# Heavy and light chain mutations in an Fv modelled against sulfide dehydrogenase

The starting design was an antibody Fv modelled on a patch of loops and helices in sulfide dehydrogenase from Candidatus Pelagibacterales. The target sequence may represent a single domain of that protein.

Target: MKKNNFFYSLIVISILSFIPVKADQKFDLGKDLFLNKGNCAMCHMLADAQSSGMIGPNLNELRPDKMIIENVVKNGIGVMPAFEGMLSSEEIEAVAHYVSIAANN

Starting design: VH: QVQLVQSGAEVKKPGSSVKVSCKASGGNFNSHVNHWVRQAPGQGLEYLGYIMPIPNIANYNEKFKGRVTITADKSTSTAYMELSSLRSEDTAVYYCARGRDNDNIYPLAYWGQGTMVTVSS VL: DVVMTQSPLSLPVTLGQPASISCRSSQSLLDLFGQTKLYWFQQRPGQSPRRLIYKASNRDSGVPDRFSGSGSGTDFTLKISRVEAEDVGVYYCMQGLEVPFTFGQGTKLEIK

Folding the sequences together gives this model.
Amino acid sequence: MKKNNFFYSLIVISILSFIPVKADQKFDLGKDLFLNKGNCAMCHMLADAQSSGMIGPNLNELRPDKMIIENVVKNGIGVMPAFEGMLSSEEIEAVAHYVSIAANN
Amino acid sequence: QVQLVQSGAEVKKPGSSVKVSCKASGGNFNSHVNHWVRQAPGQGLEYLGYIMPIPNIANYNEKFKGRVTITADKSTSTAYMELSSLRSEDTAVYYCARGRDNDNIYPLAYWGQGTMVTVSS
Amino acid sequence: DVVMTQSPLSLPVTLGQPASISCRSSQSLLDLFGQTKLYWFQQRPGQSPRRLIYKASNRDSGVPDRFSGSGSGTDFTLKISRVEAEDVGVYYCMQGLEVPFTFGQGTKLEIK
């Protein structure tokens, strides 16, 4: 009487590789724009940027949503000037991406 | 105490320019927005624009398109408003104003005494 | 530009009685951060304007508590609970949401 005992231990190699988080190029571009071309640091405090401007609100306290940042940077608000025409749409989006993430640090 | 002291009255001919000064004392000039407002005789208030001394950004009422220039001299804590190509309808009292130290984003808390500019031939 | 409309334009009031000034904007003055960019100013005869109210309802330092501001969206009110002789002058509302900042036409308050 034949009994086939099949023990196939399939070692399922779980490819739960921790793929390293890719460097966020948009974040890096947004930070550079915040510090340089946009010159946002002159008016705004943001800890990640080590900025201490006090004319505008402290962005770590305000914690603005990305879509709101895009709108305000594009169109201006109060004494904050509009950046449309100075920054491209892609640059505005990159700054908004950076600020929305950095303001929560 | 914050004080904004403006230059004296001026009488100008049509086509000329005027430059009104606004010297600030008792506050941090560099961290405040300097605003300009005018009032024609017997009329209401009209906004001209502003300057941030740092980072040296100015913004203007489009109505004055190319005729108004607002500047700041940080070393003397003085803002300037220059209006060119003067017309009789530019006859007005010109005011400078700024926000409060802790509420800078809320404009026009402190006002200068005003500068009368009369444009007549 | 945002249009600011005041009423009444002339307001004769008996000393000690309340006064109420209306201001309407052509668009909402609520900004994207929930702040209302509406301001009230007093101009006494021969003087520079003086800010009374910021953010629609916040009294500036040194402004008597008989002055109060209220309203939201597009409709705003300045109230004086008991008018005093020193309250004579012209009152302006202003929007500070976008440049150019714009003022109402003014309300001339007089003692009758």
């Amino acid at each position: 009487m034949k009994k086939n005992n099949f023990f196939y231990s399939l070692i399922v190699i779980s490819i739960l590789s921790f793929i390293p988080v890719k460097a966020d190029q948009k974040f890096d571009l947004g930070k550079d724009l915040f510090l340089n071309k946009g010159n946002c640091a002159m008016c705004h405090m943001l800890a990640d940027a080590q900025s201490s401007g006090m004319i505008g609100p402290n962005l770590n306290e305000l914690r603005p949503d990305k879509m709101i940042i895009e709108n305000v940077v594009k169109n201006g608000i109060g004494v904050m000037p509009a950046f449309e025409g100075m920054l491209s749409s892609e640059e505005i989006e990159a700054v908004a991406h950076y600020v929305s993430i950095a303001a929560n640090n | 105490q914050v004080q904004l002291v403006q230059s004296g009255a001026e009488v100008k001919k049509p086509g000329s320019s005027v430059k009104v000064s606004c010297k600030a004392s008792g506050g941090n000039f560099n961290s405040h927005v300097n605003h300009w407002v005018r009032q024609a005789p017997g009329q209401g208030l009209e906004y001209l624009g502003y300057i941030m001394p740092i980072p040296n950004i100015a913004n203007y009422n489009e109505k004055f398109k190319g005729r108004v220039t607002i500047t700041a001299d940080k070393s003397t804590s003085t803002a300037y408003m220059e209006l060119s190509s003067l017309r009789s309808e530019d006859t007005a009292v010109y005011y400078c104003a700024r926000g409060r130290d802790n509420d800078n984003i809320y404009p026009l808390a402190y006002w200068g005494q005003g500068t009368m500019v009369t444009v007549s031939s | 530009d945002v249009v600011m409309t005041q009423s009444p334009l002339s307001l004769p009031v008996t000393l000690g009685q309340p006064a109420s000034i209306s201001c309407r904007s052509s668009q909402s003055l609520l900004d994207l951060f929930g702040q209302t960019k509406l301001y009230w100013f007093q101009q006494r005869p021969g003087q520079s304007p003086r800010r009374l109210i910021y953010k629609a309802s916040n009294r500036d330092s040194g402004v008597p508590d008989r002055f109060s501001g209220s309203g939201s969206g597009t409709d705003f009110t300045l109230k004086i609970s008991r008018v005093e002789a020193e309250d004579v002058g012209v009152y302006y509302c202003m929007q500070g949401l976008e440049v150019p900042f714009t003022f109402g036409q003014g309300t001339k308050l007089e003692i009758k």

All structures and binding outcomes described here were computed, and none was measured. Residues are numbered sequentially along each chain, without an antibody numbering scheme.

The heavy and light chains met around target G78 and V79. Heavy V33, Y50 and M52 and light F101 surrounded target V79, whose backbone formed a hydrogen bond with heavy Y50. The backbone of light L97 bonded to that of target G78. On one flank, heavy M52 reached target I55, and heavy P55 rested on target M42 and C43. On the other, light D31, L32 and F33 covered a largely hydrophobic surface formed by target L62, I68, N71, V72 and I77.

## Heavy S31N

Heavy S31, in CDR-H1, only grazed target I55 before it was changed to asparagine. The mutant ranked higher than the starting design and became the running best. The new side chain lay against target M54, suggesting that its extra length reached a surface that serine could not.

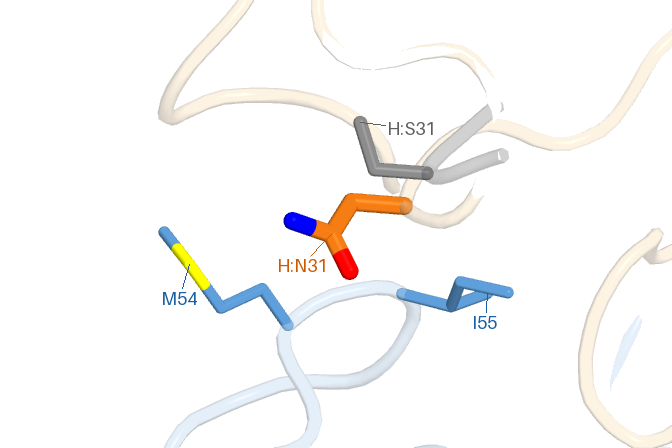
Heavy S31N is shown near target M54 and I55, with the old side chain gray, the new one orange and the target residues blue. Here and below, any dashes link polar atoms that lie close in one sampled model; some don't hold up in repeat predictions, and the text doesn't count them.

## Light L32S

Serine replaced light L32, a CDR-L1 residue resting on target I68 and N71. The predicted effect was neutral, and leucine was retained. Serine formed a hydrogen bond with target N71, which may have made up for the lost hydrophobic packing.

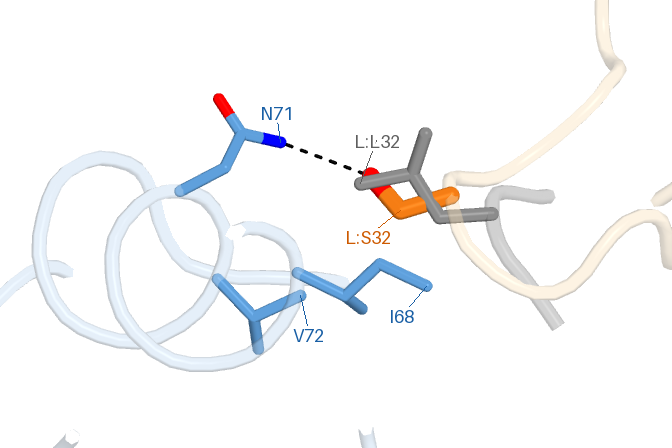
Light L32S is shown with target I68, N71 and V72.

## Heavy M52Q

Heavy M52, in CDR-H2, spanned target I55 and V79 and was mutated to glutamine. This was computed to be strongly unfavorable, so methionine stayed. The mutant could not be placed reliably on the target, leaving no contacts to interpret. Glutamine is similar in length to methionine, but its polar amide was probably costly to bury between aliphatic side chains.

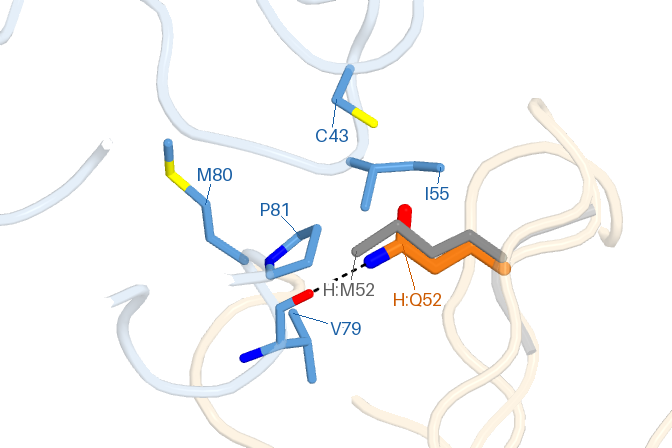
Heavy M52Q appears with target C43, I55, V79, M80 and P81.

## Light L32P

Light L32, still lying against target I68 and N71, was changed to proline. The mutant ranked far higher and became the running best, now heavy S31N + light L32P. Proline sat against target V72, and neighboring light F33 gained a contact with target P64. Because the proline ring restricts the backbone, it may have held CDR-L1 in a shape suited to this hydrophobic surface.

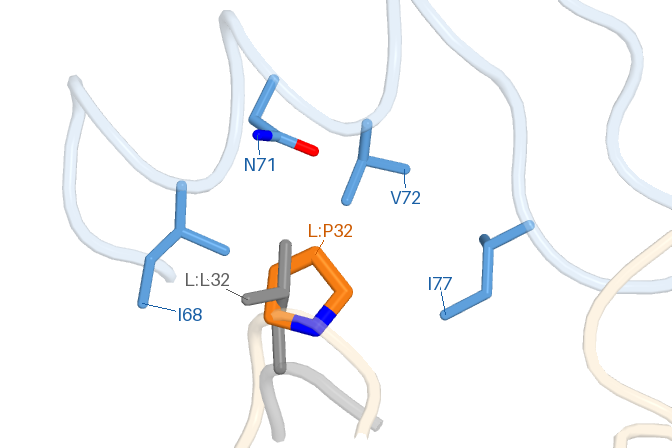
Light L32P is drawn beside target I68, N71, V72 and I77.

## Heavy N56D

Heavy N56, in CDR-H2, had no consistent partner on the target and was replaced by aspartate. The ranking hardly moved, and the mutation was not kept. Aspartate found no regular partner either, so the added negative charge probably lay too far from the target to matter.

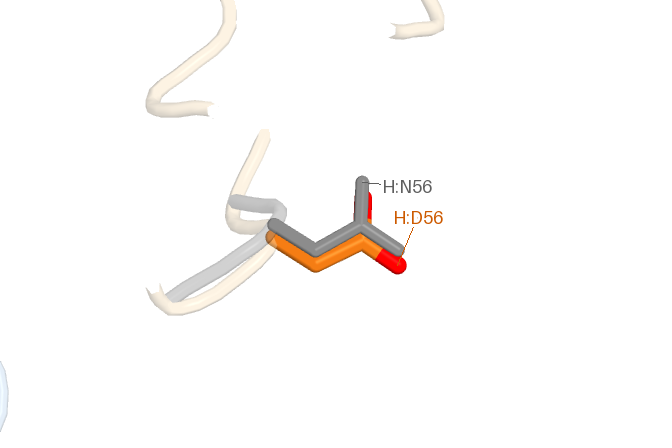
Heavy N56D is shown with no target residue close enough to draw.

## Heavy V33M

Methionine replaced heavy V33, a CDR-H1 residue that touched target I55 and V79 in the running best. By the model, this mutant was much less likely to bind, and valine was retained. No dependable arrangement of the complex emerged. One plausible reading is that a space fitted to compact valine could not accept a longer side chain, even a hydrophobic one.

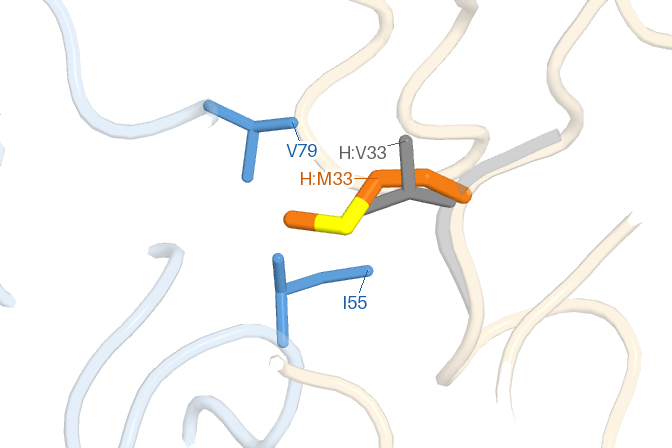
Heavy V33M is laid onto the earlier design's pose, beside target I55 and V79.

## Light P32V

Light P32, which sat against target V72, was mutated to valine. The predicted effect was negative, so proline remained. Valine merely brushed target I68, N71 and V72, and light F33 lost its contact with target P64. A small hydrophobic side chain thus seemed insufficient here, consistent with a role for proline in shaping the loop.

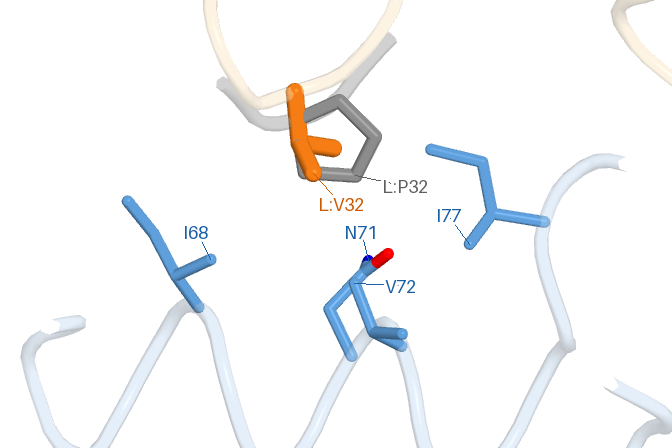
Light P32V appears with target I68, N71, V72 and I77.

## Heavy N30D

Heavy N30, in CDR-H1, made glancing contact with target I55 and was changed to aspartate. The mutant ranked about level with the running best and was set aside. Aspartate touched target I55 just as lightly. Light F33 lost its contact with target P64 here too, this time without an evident penalty, suggesting that this contact alone did not account for the advantage of light P32.

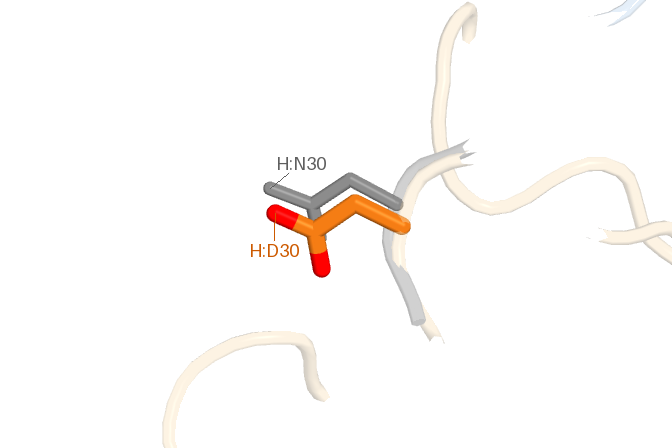
Heavy N30D is shown without target residues, as none was near enough to draw.

## Light L97M

Light L97, in CDR-L3, shared a backbone hydrogen bond with target G78 and was mutated to methionine. The change was computed to be neutral, and leucine stayed. The same bond persisted in the mutant. Since it required only main-chain atoms, a side chain of similar size and character could presumably be substituted at little cost.

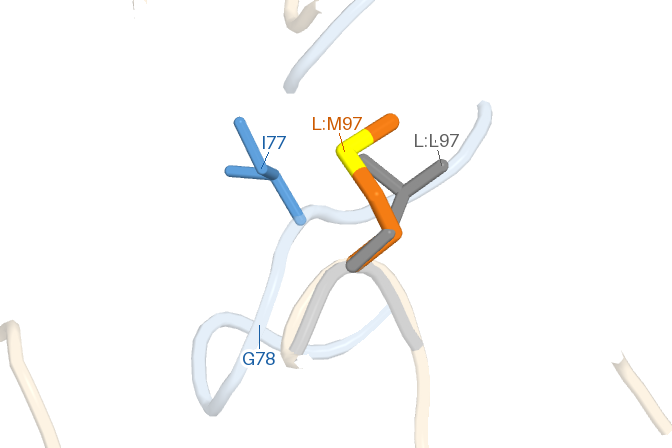
Light L97M is drawn with target I77 and G78.

## Heavy N31L

Leucine replaced heavy N31, which lay against target M54. The mutant ranked lower, and asparagine was kept. Leucine also rested on target M54, so the contacts did not explain the difference. The position may have been partly exposed, favoring a side chain that could reach the target while still interacting with water.

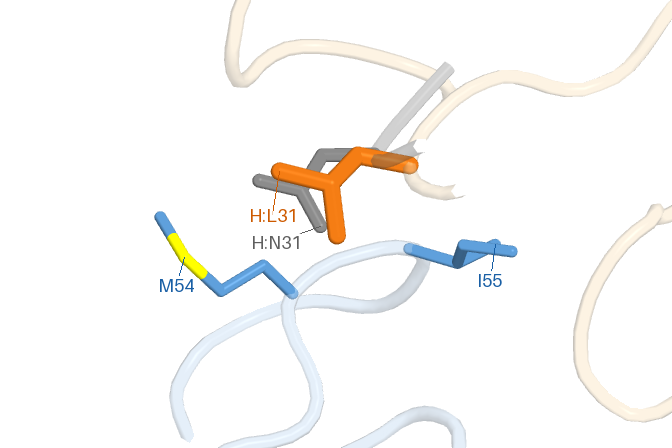
Heavy N31L is shown beside target M54 and I55.

## Light F33H

Light F33, in CDR-L1, nestled among target L62, P64, I68, V72 and I77 before its mutation to histidine. The predicted effect was strongly negative, and the running best stood. The Fv adopted a different pose, with histidine lying against target G56, P57 and N58 and hydrogen bonding to the backbones of G56 and N58. Its smaller, more polar ring probably suited the original hydrophobic site poorly, and the new bonds apparently did not compensate.

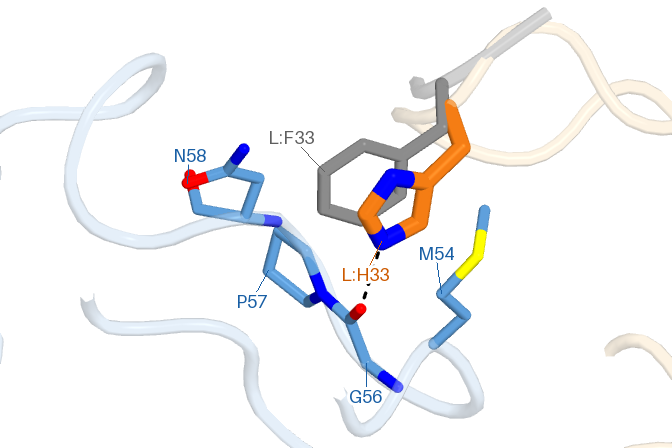
Light F33H is shown with target M54, G56, P57 and N58, with the old binder laid onto the new pose.

## Light F33S

The same light F33, seated in its hydrophobic site, was changed to serine. This mutant ranked far lower and was not carried forward. The Fv shifted, leaving serine against target P57. Together with the histidine result, this suggested that the large nonpolar ring helped anchor the whole Fv.

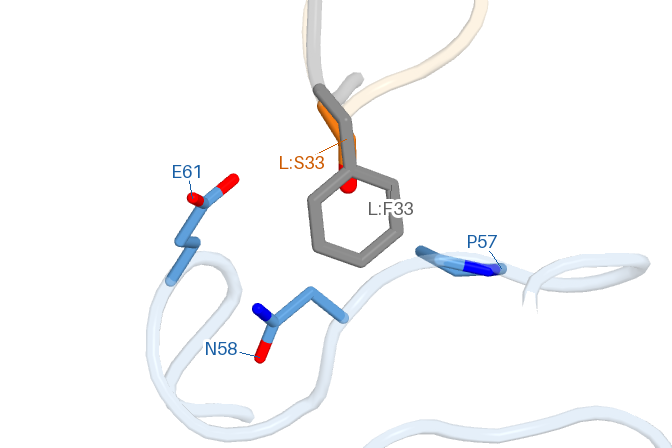
Light F33S appears with target P57, N58 and E61, with the old binder superimposed on the new pose.

## Light E98K

Light E98, in CDR-L3, skimmed target G78, and its mutation to lysine reversed the charge. By the model, the mutant was more likely to bind, and the running best became heavy S31N + light L32P + light E98K. Lysine made no persistent contact with the target, so direct interactions did not explain the gain. A longer-range electrostatic effect was one possibility.

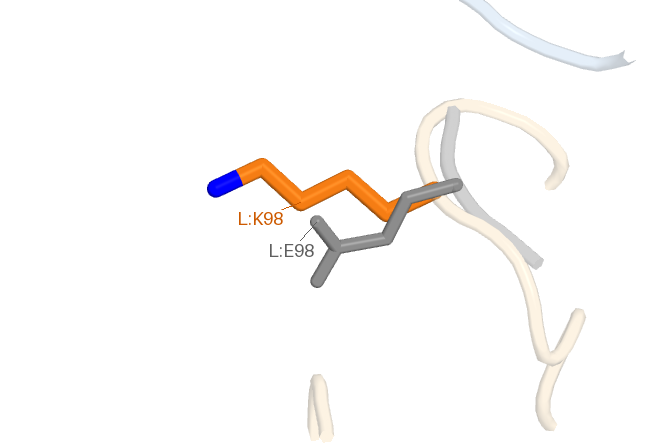
Light E98K is shown with no target residue within drawing distance.

## Heavy N56D in the light E98K background

Heavy N56, still without a regular target partner, was again changed to aspartate, now in a design carrying light K98. The predicted effect was negligible, and asparagine remained. Aspartate again made no lasting contact, supporting the inference that this position lay outside the working interface.

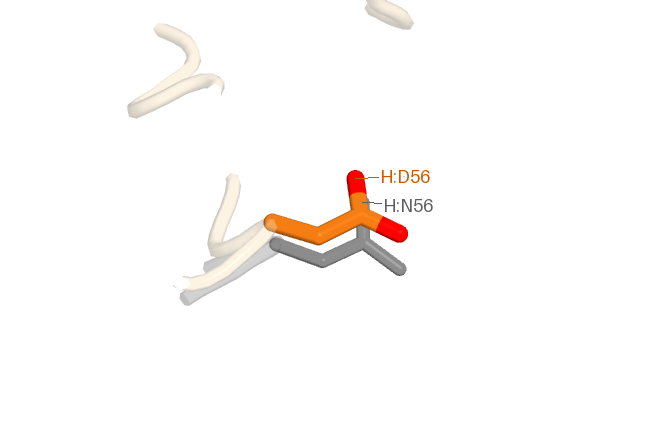
Heavy N56D appears alone because no target residue was close enough to include.

## Light P32L

Light P32, resting on target V72, was returned to the starting leucine. The reversal was computed to be unfavorable, and proline was retained. Leucine resumed its contacts with target I68 and N71. Proline had therefore outranked leucine with either glutamate or lysine at light position 98, as would be expected if its benefit arose locally in CDR-L1.

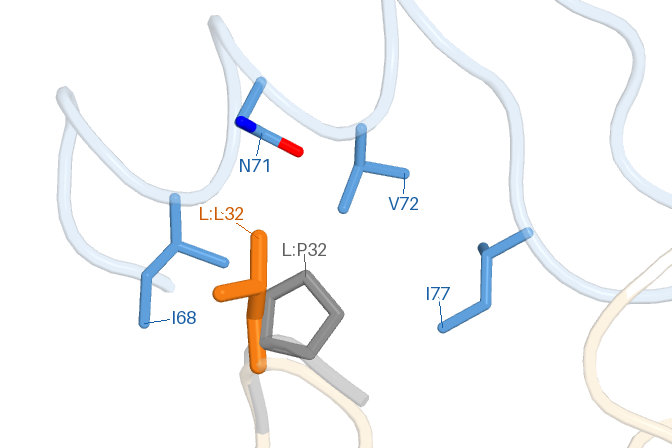
Light P32L is drawn with target I68, N71, V72 and I77.

## Heavy S31N + light L32P + light E98K

The best design overall combined these three mutations and ranked far higher than the start.

Final design: VH: QVQLVQSGAEVKKPGSSVKVSCKASGGNFNNHVNHWVRQAPGQGLEYLGYIMPIPNIANYNEKFKGRVTITADKSTSTAYMELSSLRSEDTAVYYCARGRDNDNIYPLAYWGQGTMVTVSS VL: DVVMTQSPLSLPVTLGQPASISCRSSQSLLDPFGQTKLYWFQQRPGQSPRRLIYKASNRDSGVPDRFSGSGSGTDFTLKISRVEAEDVGVYYCMQGLKVPFTFGQGTKLEIK

Its interface was predicted with confidence and preserved the arrangement around target G78 and V79. Heavy N104, in CDR-H3, also lay against target I55 and hydrogen bonded to its backbone, while light K37 rested on target I77. Neither interaction could be assigned to a particular mutation.

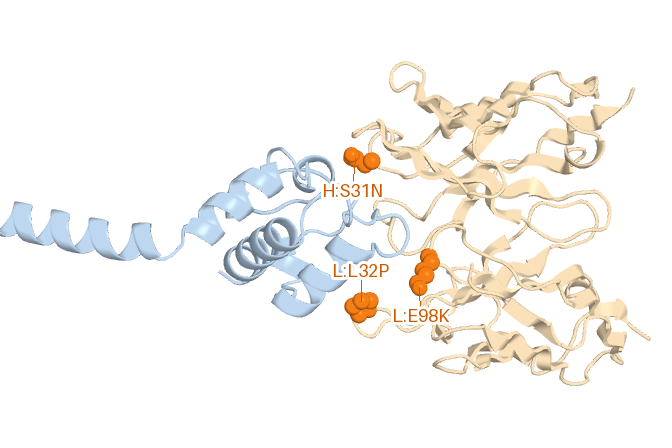
The whole final complex is shown with the target pale blue, the binder pale orange and the side chains that differ from the start as orange spheres.

## What the predictions favor for this target

The predictions favored a closely fitted hydrophobic interface, with compact heavy V33 and flexible, nonpolar heavy M52 against target I55 and V79, and the ring of light F33 among target L62, I68, V72 and I77. Aromatic heavy Y50 and light F101 also lined the site, as did heavy P55, although none was varied. Light position 97 supplied a backbone hydrogen bond with either leucine or methionine.

Around this core, the model preferred proline at light 32, asparagine at heavy 31 and lysine over glutamate at light 98. Aspartate at heavy 30 or 56 offered no predicted gain. The changes to avoid, by the model, were above all polar replacements for light F33 or heavy M52 and a longer side chain at heavy 33, followed by leucine at heavy 31 and the loss of proline at light 32.